# Side-chain replacements in a nanobody designed against a Brevibacillus SCP2 protein

A loop phenylalanine, set between a glycine and a threonine just past the end of a strand, marked the site examined on the target, an SCP2 sterol-binding domain-containing protein from Brevibacillus. Nothing was measured: all structures and effects on binding were computed.

Target sequence: MSEVEIALSKFIANTNSKPCEIAGFNAVYHITLQGKEVGEYEVIFANDRASYQRGFTLDAGCIVELSEADLLKWLNGQLNPAASIITGKLKIQGDMLFSIKLQTLLHTFQI

Starting nanobody (VHH) sequence: QVQLQESGGGLVQAGGSLRLSCAASGSDLSDAAMGWYRQAPGKEREFVATITFNEITLYADSVKGRFTISRDNAKNTVYLQMNSLKPEDTAVYYCAVRLPSYSGGRLGPRYWGQGTQVTVSS

Modelled complex:
């Protein structure tokens, strides 16, 4: 497993340990790691659970682009998402409520 | 090259139930999403339900609470249990497989079944 996959797996496990924070929340996110040939991850919130997989198999309400290093920092609670958006290090497109919720969940369940 | 074989369609009275099955063969589907679409005469094909490889389920609003999708990964088979059927559920139901897309690709299904007719009489 790559470092990103280990970190994502821990974030998913943290989130699923407190499913009340995602109860009734249904969303699909596409994460693309800049400059990587194989840097696509699909994060799914459904059925009061979170999961991820490699590659995109569902339509997403929110698309996220950043470097691998910045994703690792974000998962570790070391990235300021607002500042990263302003500087162009983090691009988020799509539903605003999904964008805000993802930022909240990443903060709450940082690894 | 994935082949999809659908079964379970037919004629049913409103309020009745049907269970559709779709067996997939010919490729590794361990990371694929499997699902159902339907097309009524004169209308565009529409999404009904999908299930991920780890059994996360998504439904169209028009079928929530009445339809249940499930999969058996050992048999490479997806099922659609359709309860409380209405005449507006009348359509050809298509099994579909969505393979992971990694860059620039279309997010629609890669493979389609031939379809099975479901007719709900009033």
């Amino acid at each position: 497993m790559s470092e990103v996959e280990i970190a994502l797996s821990k974030f998913i496990a943290n989130t699923n340990s407190k499913p009340c924070e995602i109860a009734g929340f249904n969303a699909v996110y596409h994460i693309t790691l800049q400059g990587k040939e194989v840097g696509e991850y699909e994060v799914i919130f459904a059925n009061d659970r979170a999961s991820y997989q490699r590659g995109f198999t569902l339509d997403a309400g929110c698309i996220v682009e950043l470097s691998e290093a910045d994703l690792l920092k974000w998962l570790n609670g070391q990235l300021n998402p607002a500042a990263s958006i302003i500087t162009g290090k983090l691009k988020i497109q799509g539903d605003m409520l999904f964008s805000i919720k993802l930022q909240t969940l990443l903060h709450t369940f940082q690894i | 090259q994935v082949q999809l074989q659908e079964s379970g369609g037919g004629l049913v009275q409103a309020g009745g139930s049907l269970r559709l099955s779709c067996a997939a063969s010919g490729s590794d589907l361990s990371d694929a999403a499997m699902g159902w679409y339907r097309q009524a005469p004169g209308k565009e094909r529409e999404f009904v339900a999908t299930i991920t490889f780890n059994e996360i389920t998504l439904y169209a609003d028009s079928v929530k609470g009445r339809f249940t999708i499930s999969r058996d990964n050992a048999k490479n088979t997806v099922y659609l249990q359709m309860n409380s059927l209405k005449p507006e559920d009348t359509a050809v139901y298509y099994c579909a497989v969505r393979l992971p897309s990694y860059s620039g690709g279309r997010l629609g299904p890669r493979y389609w079944g031939q379809g099975t007719q479901v007719t709900v009489s009033s």

Residues were numbered sequentially along each chain, not by an antibody scheme. Each mutant was made from, and compared with, the best design up to that point, called the parent sequence. Replacements were all in the binder and were carried forward only where stated.

Mutant 1. P100I+L107M gave a predicted gain and became the parent sequence. The starting nanobody had no reliable placement, but now its CDR3 residue Ile100 lay against target Gly55 and Thr57, while its Met107 grazed target Leu58 and Asp59. A branched hydrocarbon may suit the open surface beside a glycine, although neither replacement was tested alone.

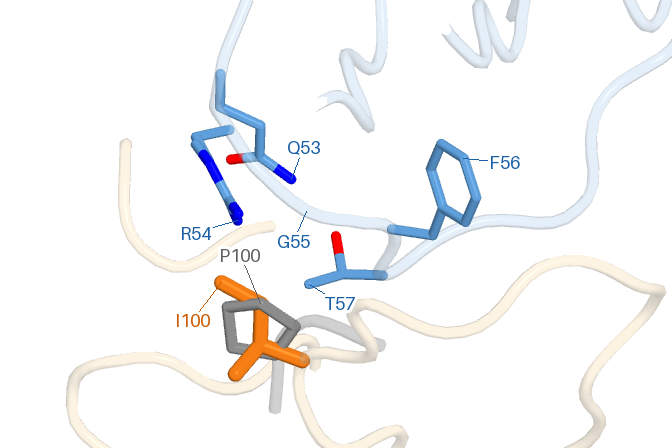
P100I near target Gly55, Phe56 and Thr57, with the old side chain gray, the new one orange and target residues blue. Dashes in these pictures mark polar contacts in a single prediction; only those that persist from model to model count as bonds in the text.

Mutant 2. T52N+M107P was a poorer predicted binder. Binder Thr52 in CDR2 had rested on target Leu58, which binder Met107 also brushed, and the mutant could not be placed reliably. A polar amide may suit that leucine less well, or proline may have constrained CDR3.

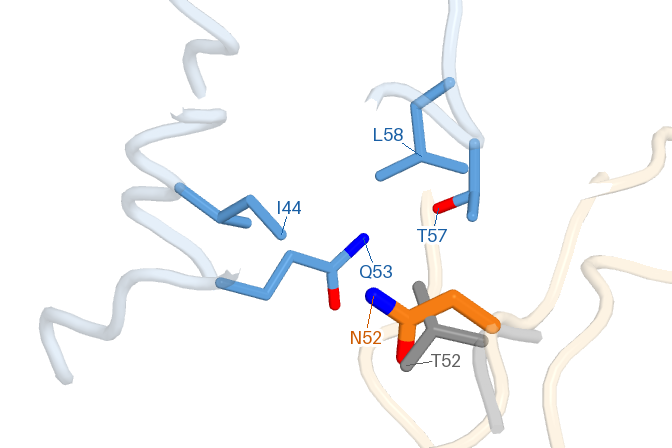
T52N beside target Ile44, Thr57 and Leu58.

Mutant 3. With S101G+Y102D, predicted affinity was far lower. Binder Ser101 had formed a backbone-to-backbone hydrogen bond with target Phe56, and binder Tyr102 had covered target Arg54 and Gly55. No convincing complex remained, perhaps because glycine loosened the backbone or aspartate lacked the ring's broad surface.

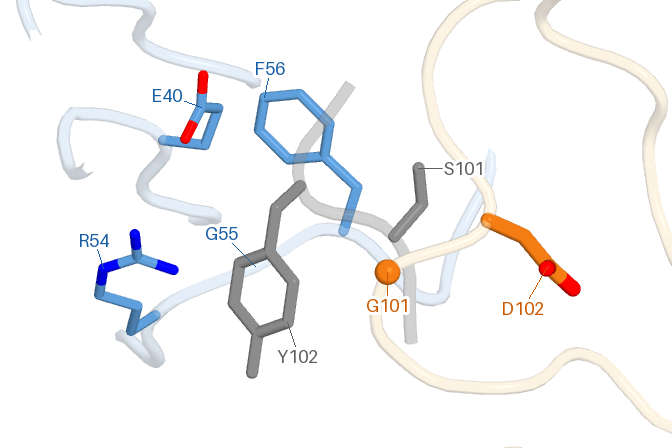
S101G+Y102D overlaid on the parent pose, near target Arg54, Gly55 and Phe56.

Mutant 4. F53N+Y102F left predicted affinity about unchanged. Binder Asn53 kept little of the phenylalanine's contact with target Gln53, while binder Phe102 covered target Arg54 and Gly55 as tyrosine had. Both the ring at 53 and the hydroxyl at 102 appeared dispensable.

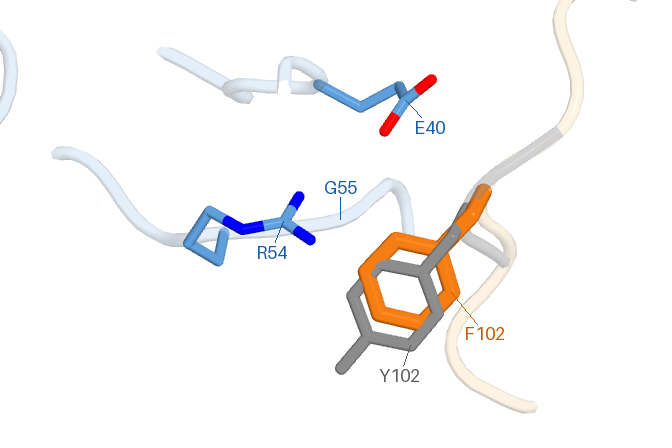
Y102F beside target Glu40, Arg54 and Gly55.

Mutant 5. I56F+G104S came out far ahead in the prediction and became the parent sequence. Binder Ile56 had reached only target Ile44, whereas the phenylalanine spread across target Ile44, Ala46, Arg49, Ala50 and Ser51. Binder Ser104, like the glycine, made only glancing contact. Binder Leu58 left target Leu58 and met target Asn26, and binder Ala33 parted from target Thr57. The ring's wider coverage of the strands was a plausible cause, though it was not isolated.

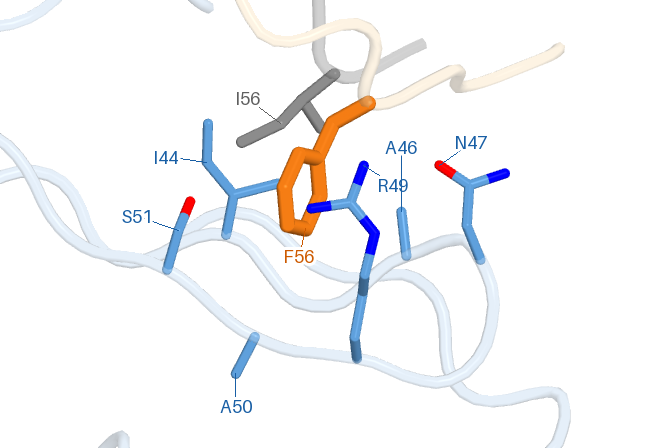
I56F among target Ile44, Ala46, Arg49, Ala50 and Ser51.

Mutant 6. T50E+N54S brought a large predicted loss. Binder Thr50 had leaned on target Leu58, while binder Asn54 had only skimmed target Arg49 and Ser51. The mutant had no dependable pose, possibly because a carboxylate is costly to bury against leucine.

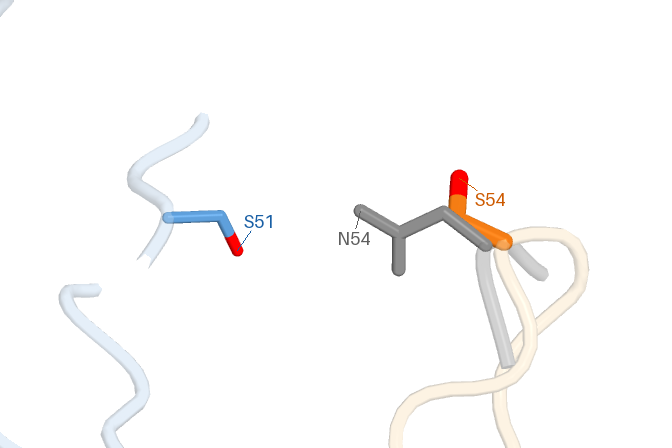
N54S overlaid on the parent pose, near target Ser51.

Mutant 7. After I100E+R106H, the modelled interface deteriorated sharply. Binder Ile100 had covered target Gly55 and Thr57, and binder Arg106 had formed a salt bridge with target Asp59. Placement became uncertain, plausibly because glutamate put charge into a packing site and the shorter, mostly neutral histidine was ill suited to the bridge.

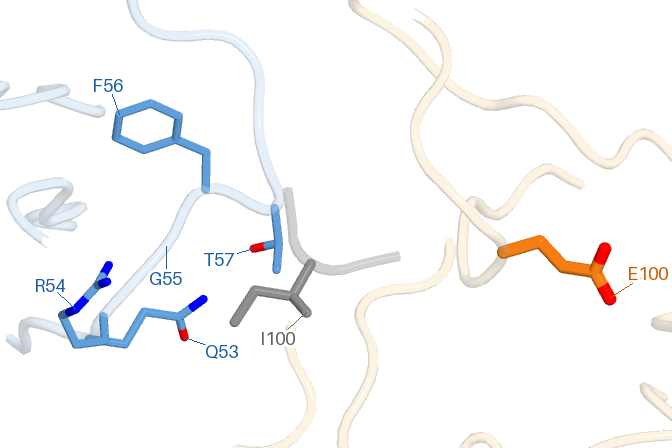
I100E overlaid on the parent pose, near target Gly55 and Thr57.

Mutant 8. T52I+N54E was a much poorer predicted binder, with no trustworthy pose. Binder Thr52 had met target Leu58, and binder Asn54 had lightly touched target Arg49 and Ser51. Those contacts did not readily explain the result, since isoleucine near leucine and glutamate near arginine both looked compatible.

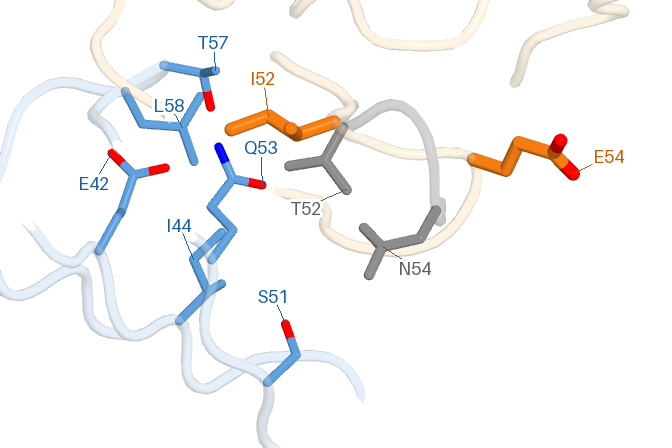
T52I+N54E overlaid on the parent pose, near target Ile44, Ser51 and Leu58.

Mutant 9. F56Y+L58F fell far behind in the prediction and could not be positioned with confidence. Binder Phe56 had filled the patch around target Ile44 and Ala46, with binder Leu58 alongside on target Asn26 and Ala46. There may have been little room for an added hydroxyl or a second ring.

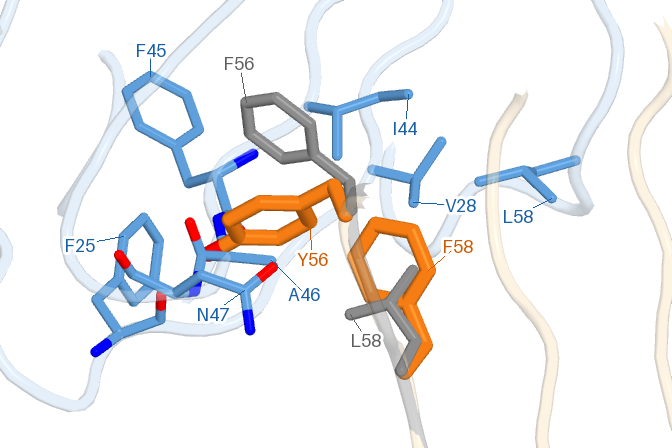
F56Y+L58F overlaid on the parent pose, near target Val28, Ile44 and Ala46.

Mutant 10. With D31N+T57A+G105R, predicted affinity was higher, and this became the parent sequence. Binder Ala57 gave up the threonine's hydrogen bonds to target Asn47, but the backbone of binder Glu55 bonded there instead, and binder Arg98 gained a bond to the backbone of target Thr57. Binder residue 31 still only grazed that threonine, and binder residue 105 still had no steady contact. The benefit may therefore have been indirect.

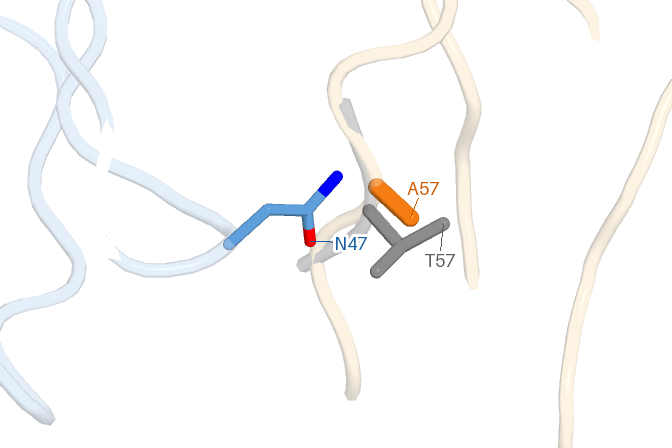
T57A beside target Asn47.

Mutant 11. F56Y+R98G produced a large predicted loss and no reliable complex. Binder Arg98 had bonded to the backbone of target Thr57, lain along target Leu58 and paired with target Asp59, roles that glycine has no side chain to fill. The hydroxyl added to binder Phe56 may also have disturbed its fit on the strands.

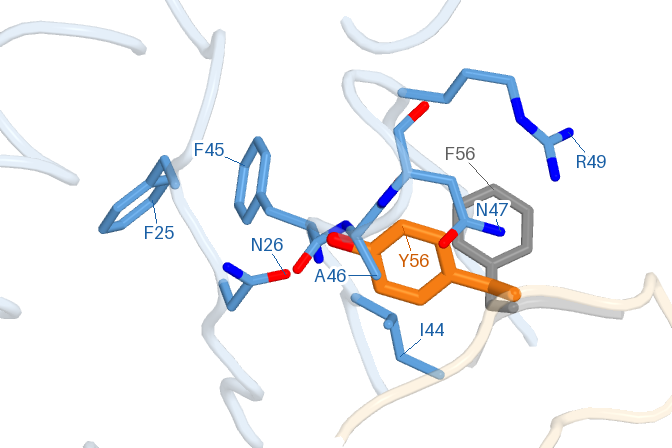
F56Y overlaid on the parent pose, near target Ile44, Ala46 and Arg49.

Mutant 12. T52N+F56I+R106L lowered predicted affinity greatly. Binder Asn52 traded target Leu58 for Ile44 and a hydrogen bond to Ser51, binder Ile56 kept only target Ile44 and Arg49, and binder Leu106 lost the salt bridge to target Asp59. The hydrogen bonds from binder Asn54 to target Ser51 and from binder Glu55 to target Asn47 also disappeared. New packing by binder Ala33 and Phe53 apparently did not compensate.

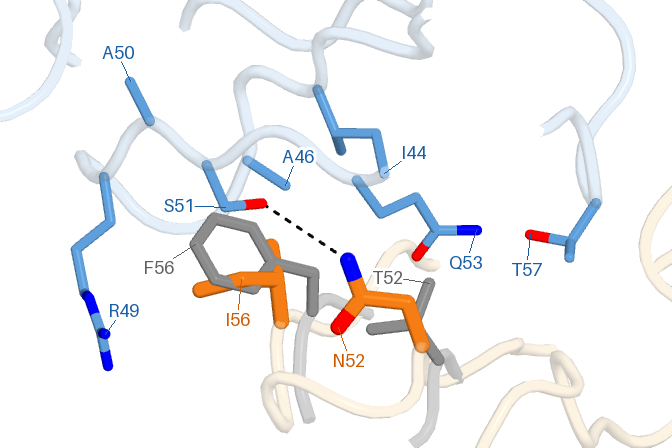
T52N+F56I among target Ile44, Arg49 and Ser51.

Mutant 13. Y102R+S103F came out far behind in the prediction, its placement uncertain. Binder Tyr102 had lain over target Arg54 and Gly55, and binder Ser103 had just reached target Phe56. Repulsion between arginines was one possible cause, and crowding by the new ring another.

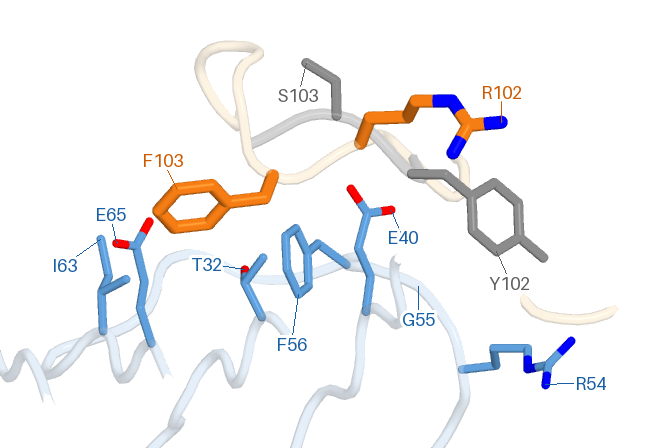
Y102R+S103F beside target Arg54, Gly55 and Phe56.

Mutant 14. With T50Y+Y102D, the modelled interface deteriorated markedly. Binder Tyr50 kept the contact with target Leu58, added target Ile44 and Thr57, and hydrogen-bonded to target Glu42, but binder Asp102 lost target Arg54 and Gly55. The pose shifted, and binder Thr52, Glu55 and Leu58 lost contacts while others formed. The new arrangement seemed a poor substitute for the old.

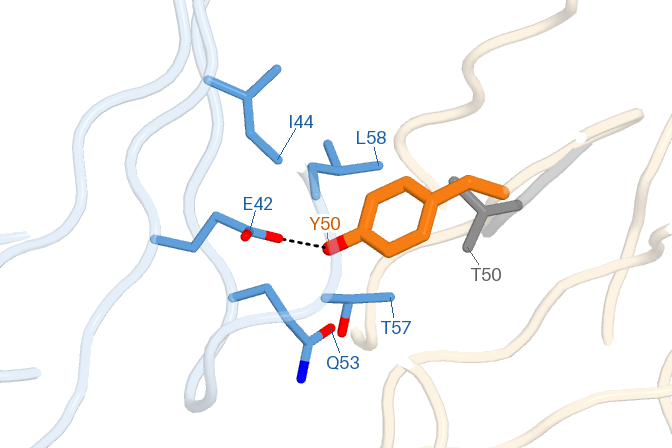
T50Y near target Glu42, Ile44 and Leu58, with the parent binder overlaid on the new pose.

Mutant 15. T52V+I100Y was a far poorer predicted binder and yielded no credible pose. Binder Thr52 had touched target Leu58, and binder Ile100 had fitted against target Gly55 and Thr57. Tyrosine may have been too bulky, or the threonine hydroxyl, absent from the similarly shaped valine, may have mattered.

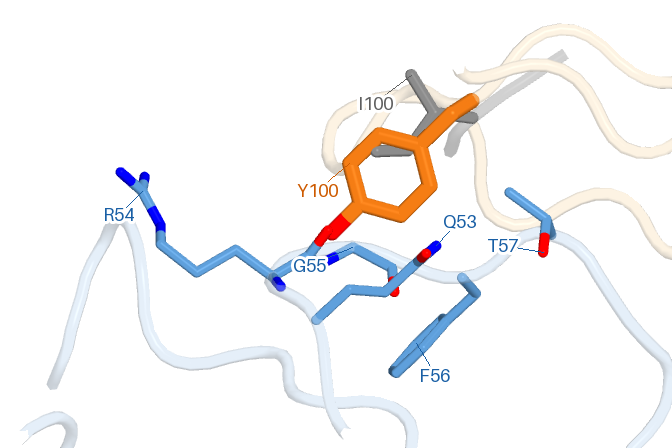
I100Y overlaid on the parent pose, near target Gly55 and Thr57.

Mutant 16. F56I+I100T led to a large predicted loss. Binder Ile56 retained only target Ser51, and binder Thr100 only target Gly55. The backbone of binder Ala57 bonded to target Asn47, but binder Asn54 and Glu55 lost their hydrogen bonds. The smaller side chains probably left too much surface uncovered.

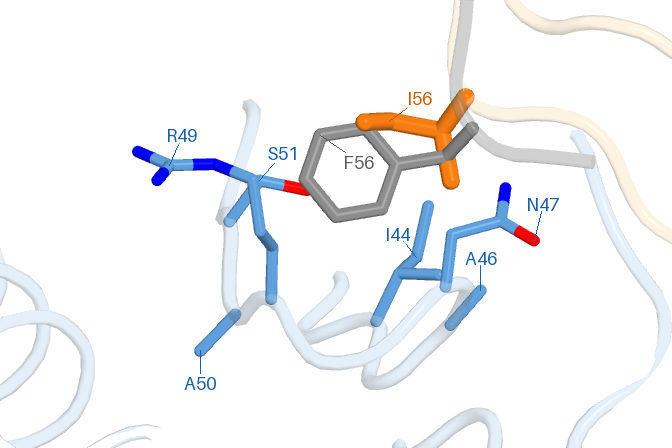
F56I among target Ile44, Ala46 and Ser51.

Mutant 17. N31R+A57T finished about level with the parent sequence in the prediction. Binder Arg31 bonded to the backbone of target Arg54, and binder Thr57 recovered its bonds to target Asn47. The bonds acquired by binder Glu55 and Arg98 in mutant 10 were lost, suggesting a roughly even exchange.

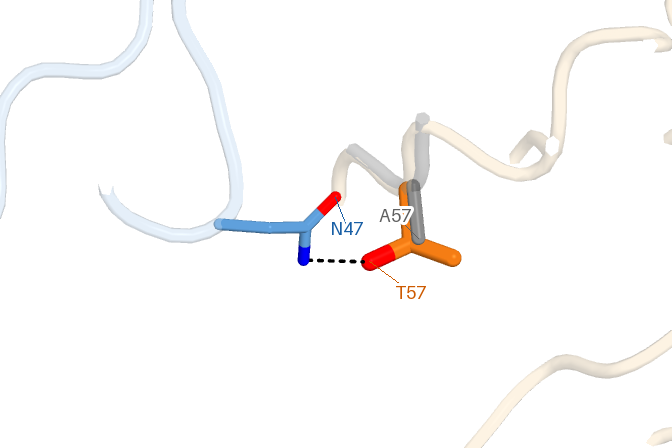
A57T beside target Asn47.

Mutant 18. For L58Y+I100Q+S104N, predicted affinity was much lower. Binder Tyr58 added target Val28 and Ile44, binder Gln100 added a bond to the backbone of target Arg54, and binder Asn104 bonded to target His30 and Thr32. However, binder Thr52 left target Leu58, and binder Asn54 and Glu55 lost their hydrogen bonds. With so much gained, the contacts did not explain the size of the loss.

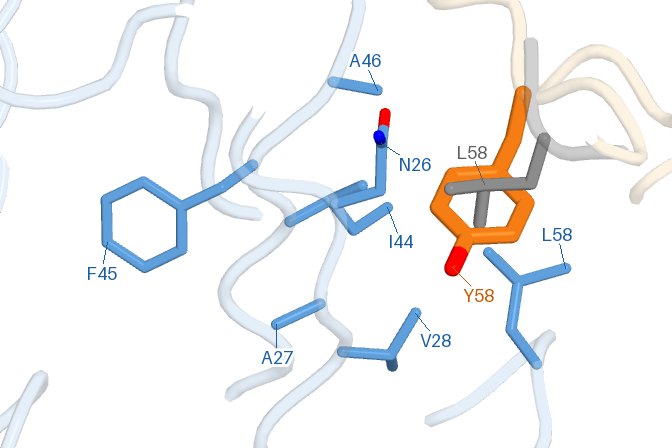
L58Y among target Asn26, Val28, Ile44 and Ala46.

The best design was mutant 10, a far better predicted binder than the starting nanobody, with a confidently modelled interface. It carried D31N+I56F+T57A+P100I+G104S+G105R+L107M.

Final sequence: QVQLQESGGGLVQAGGSLRLSCAASGSDLSNAAMGWYRQAPGKEREFVATITFNEFALYADSVKGRFTISRDNAKNTVYLQMNSLKPEDTAVYYCAVRLISYSSRRMGPRYWGQGTQVTVSS

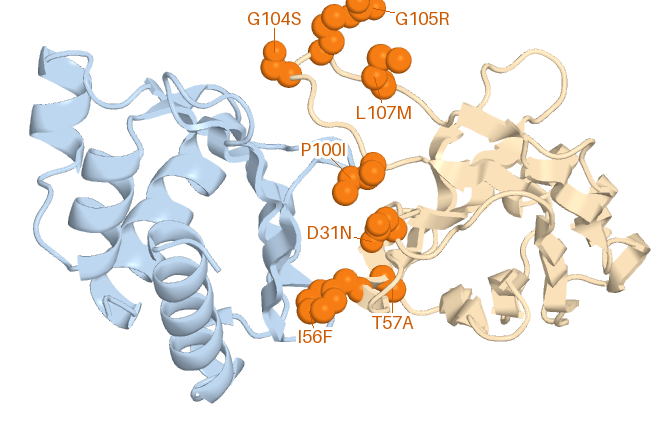
The final complex, with the target pale blue, the binder pale orange and side chains differing from the start as orange spheres.

The predictions favored a binder that covered two neighboring surfaces, although replacements always came in groups and individual preferences remained inferences. On the target's strands, they favored phenylalanine at binder 56, spread over target Ile44, Ala46 and Arg49 to Ser51, supported by leucine at binder 58 and by hydrogen bonds to target Asn47 and Ser51. Along the loop, they favored threonines at binder 50 and 52 against target Leu58, isoleucine at binder 100 over target Gly55 and Thr57, backbone pairing between binder Ser101 and target Phe56, an aromatic ring at binder 102 over target Arg54, and arginines at binder 98 and 106 facing target Asp59. Binder positions 31, 53 and 57 appeared more tolerant. The predictions disfavored mutants that put charge at binder 50, 100 or 102, shrank or hydroxylated binder Phe56, or removed either salt-bridging arginine, even when new contacts appeared elsewhere.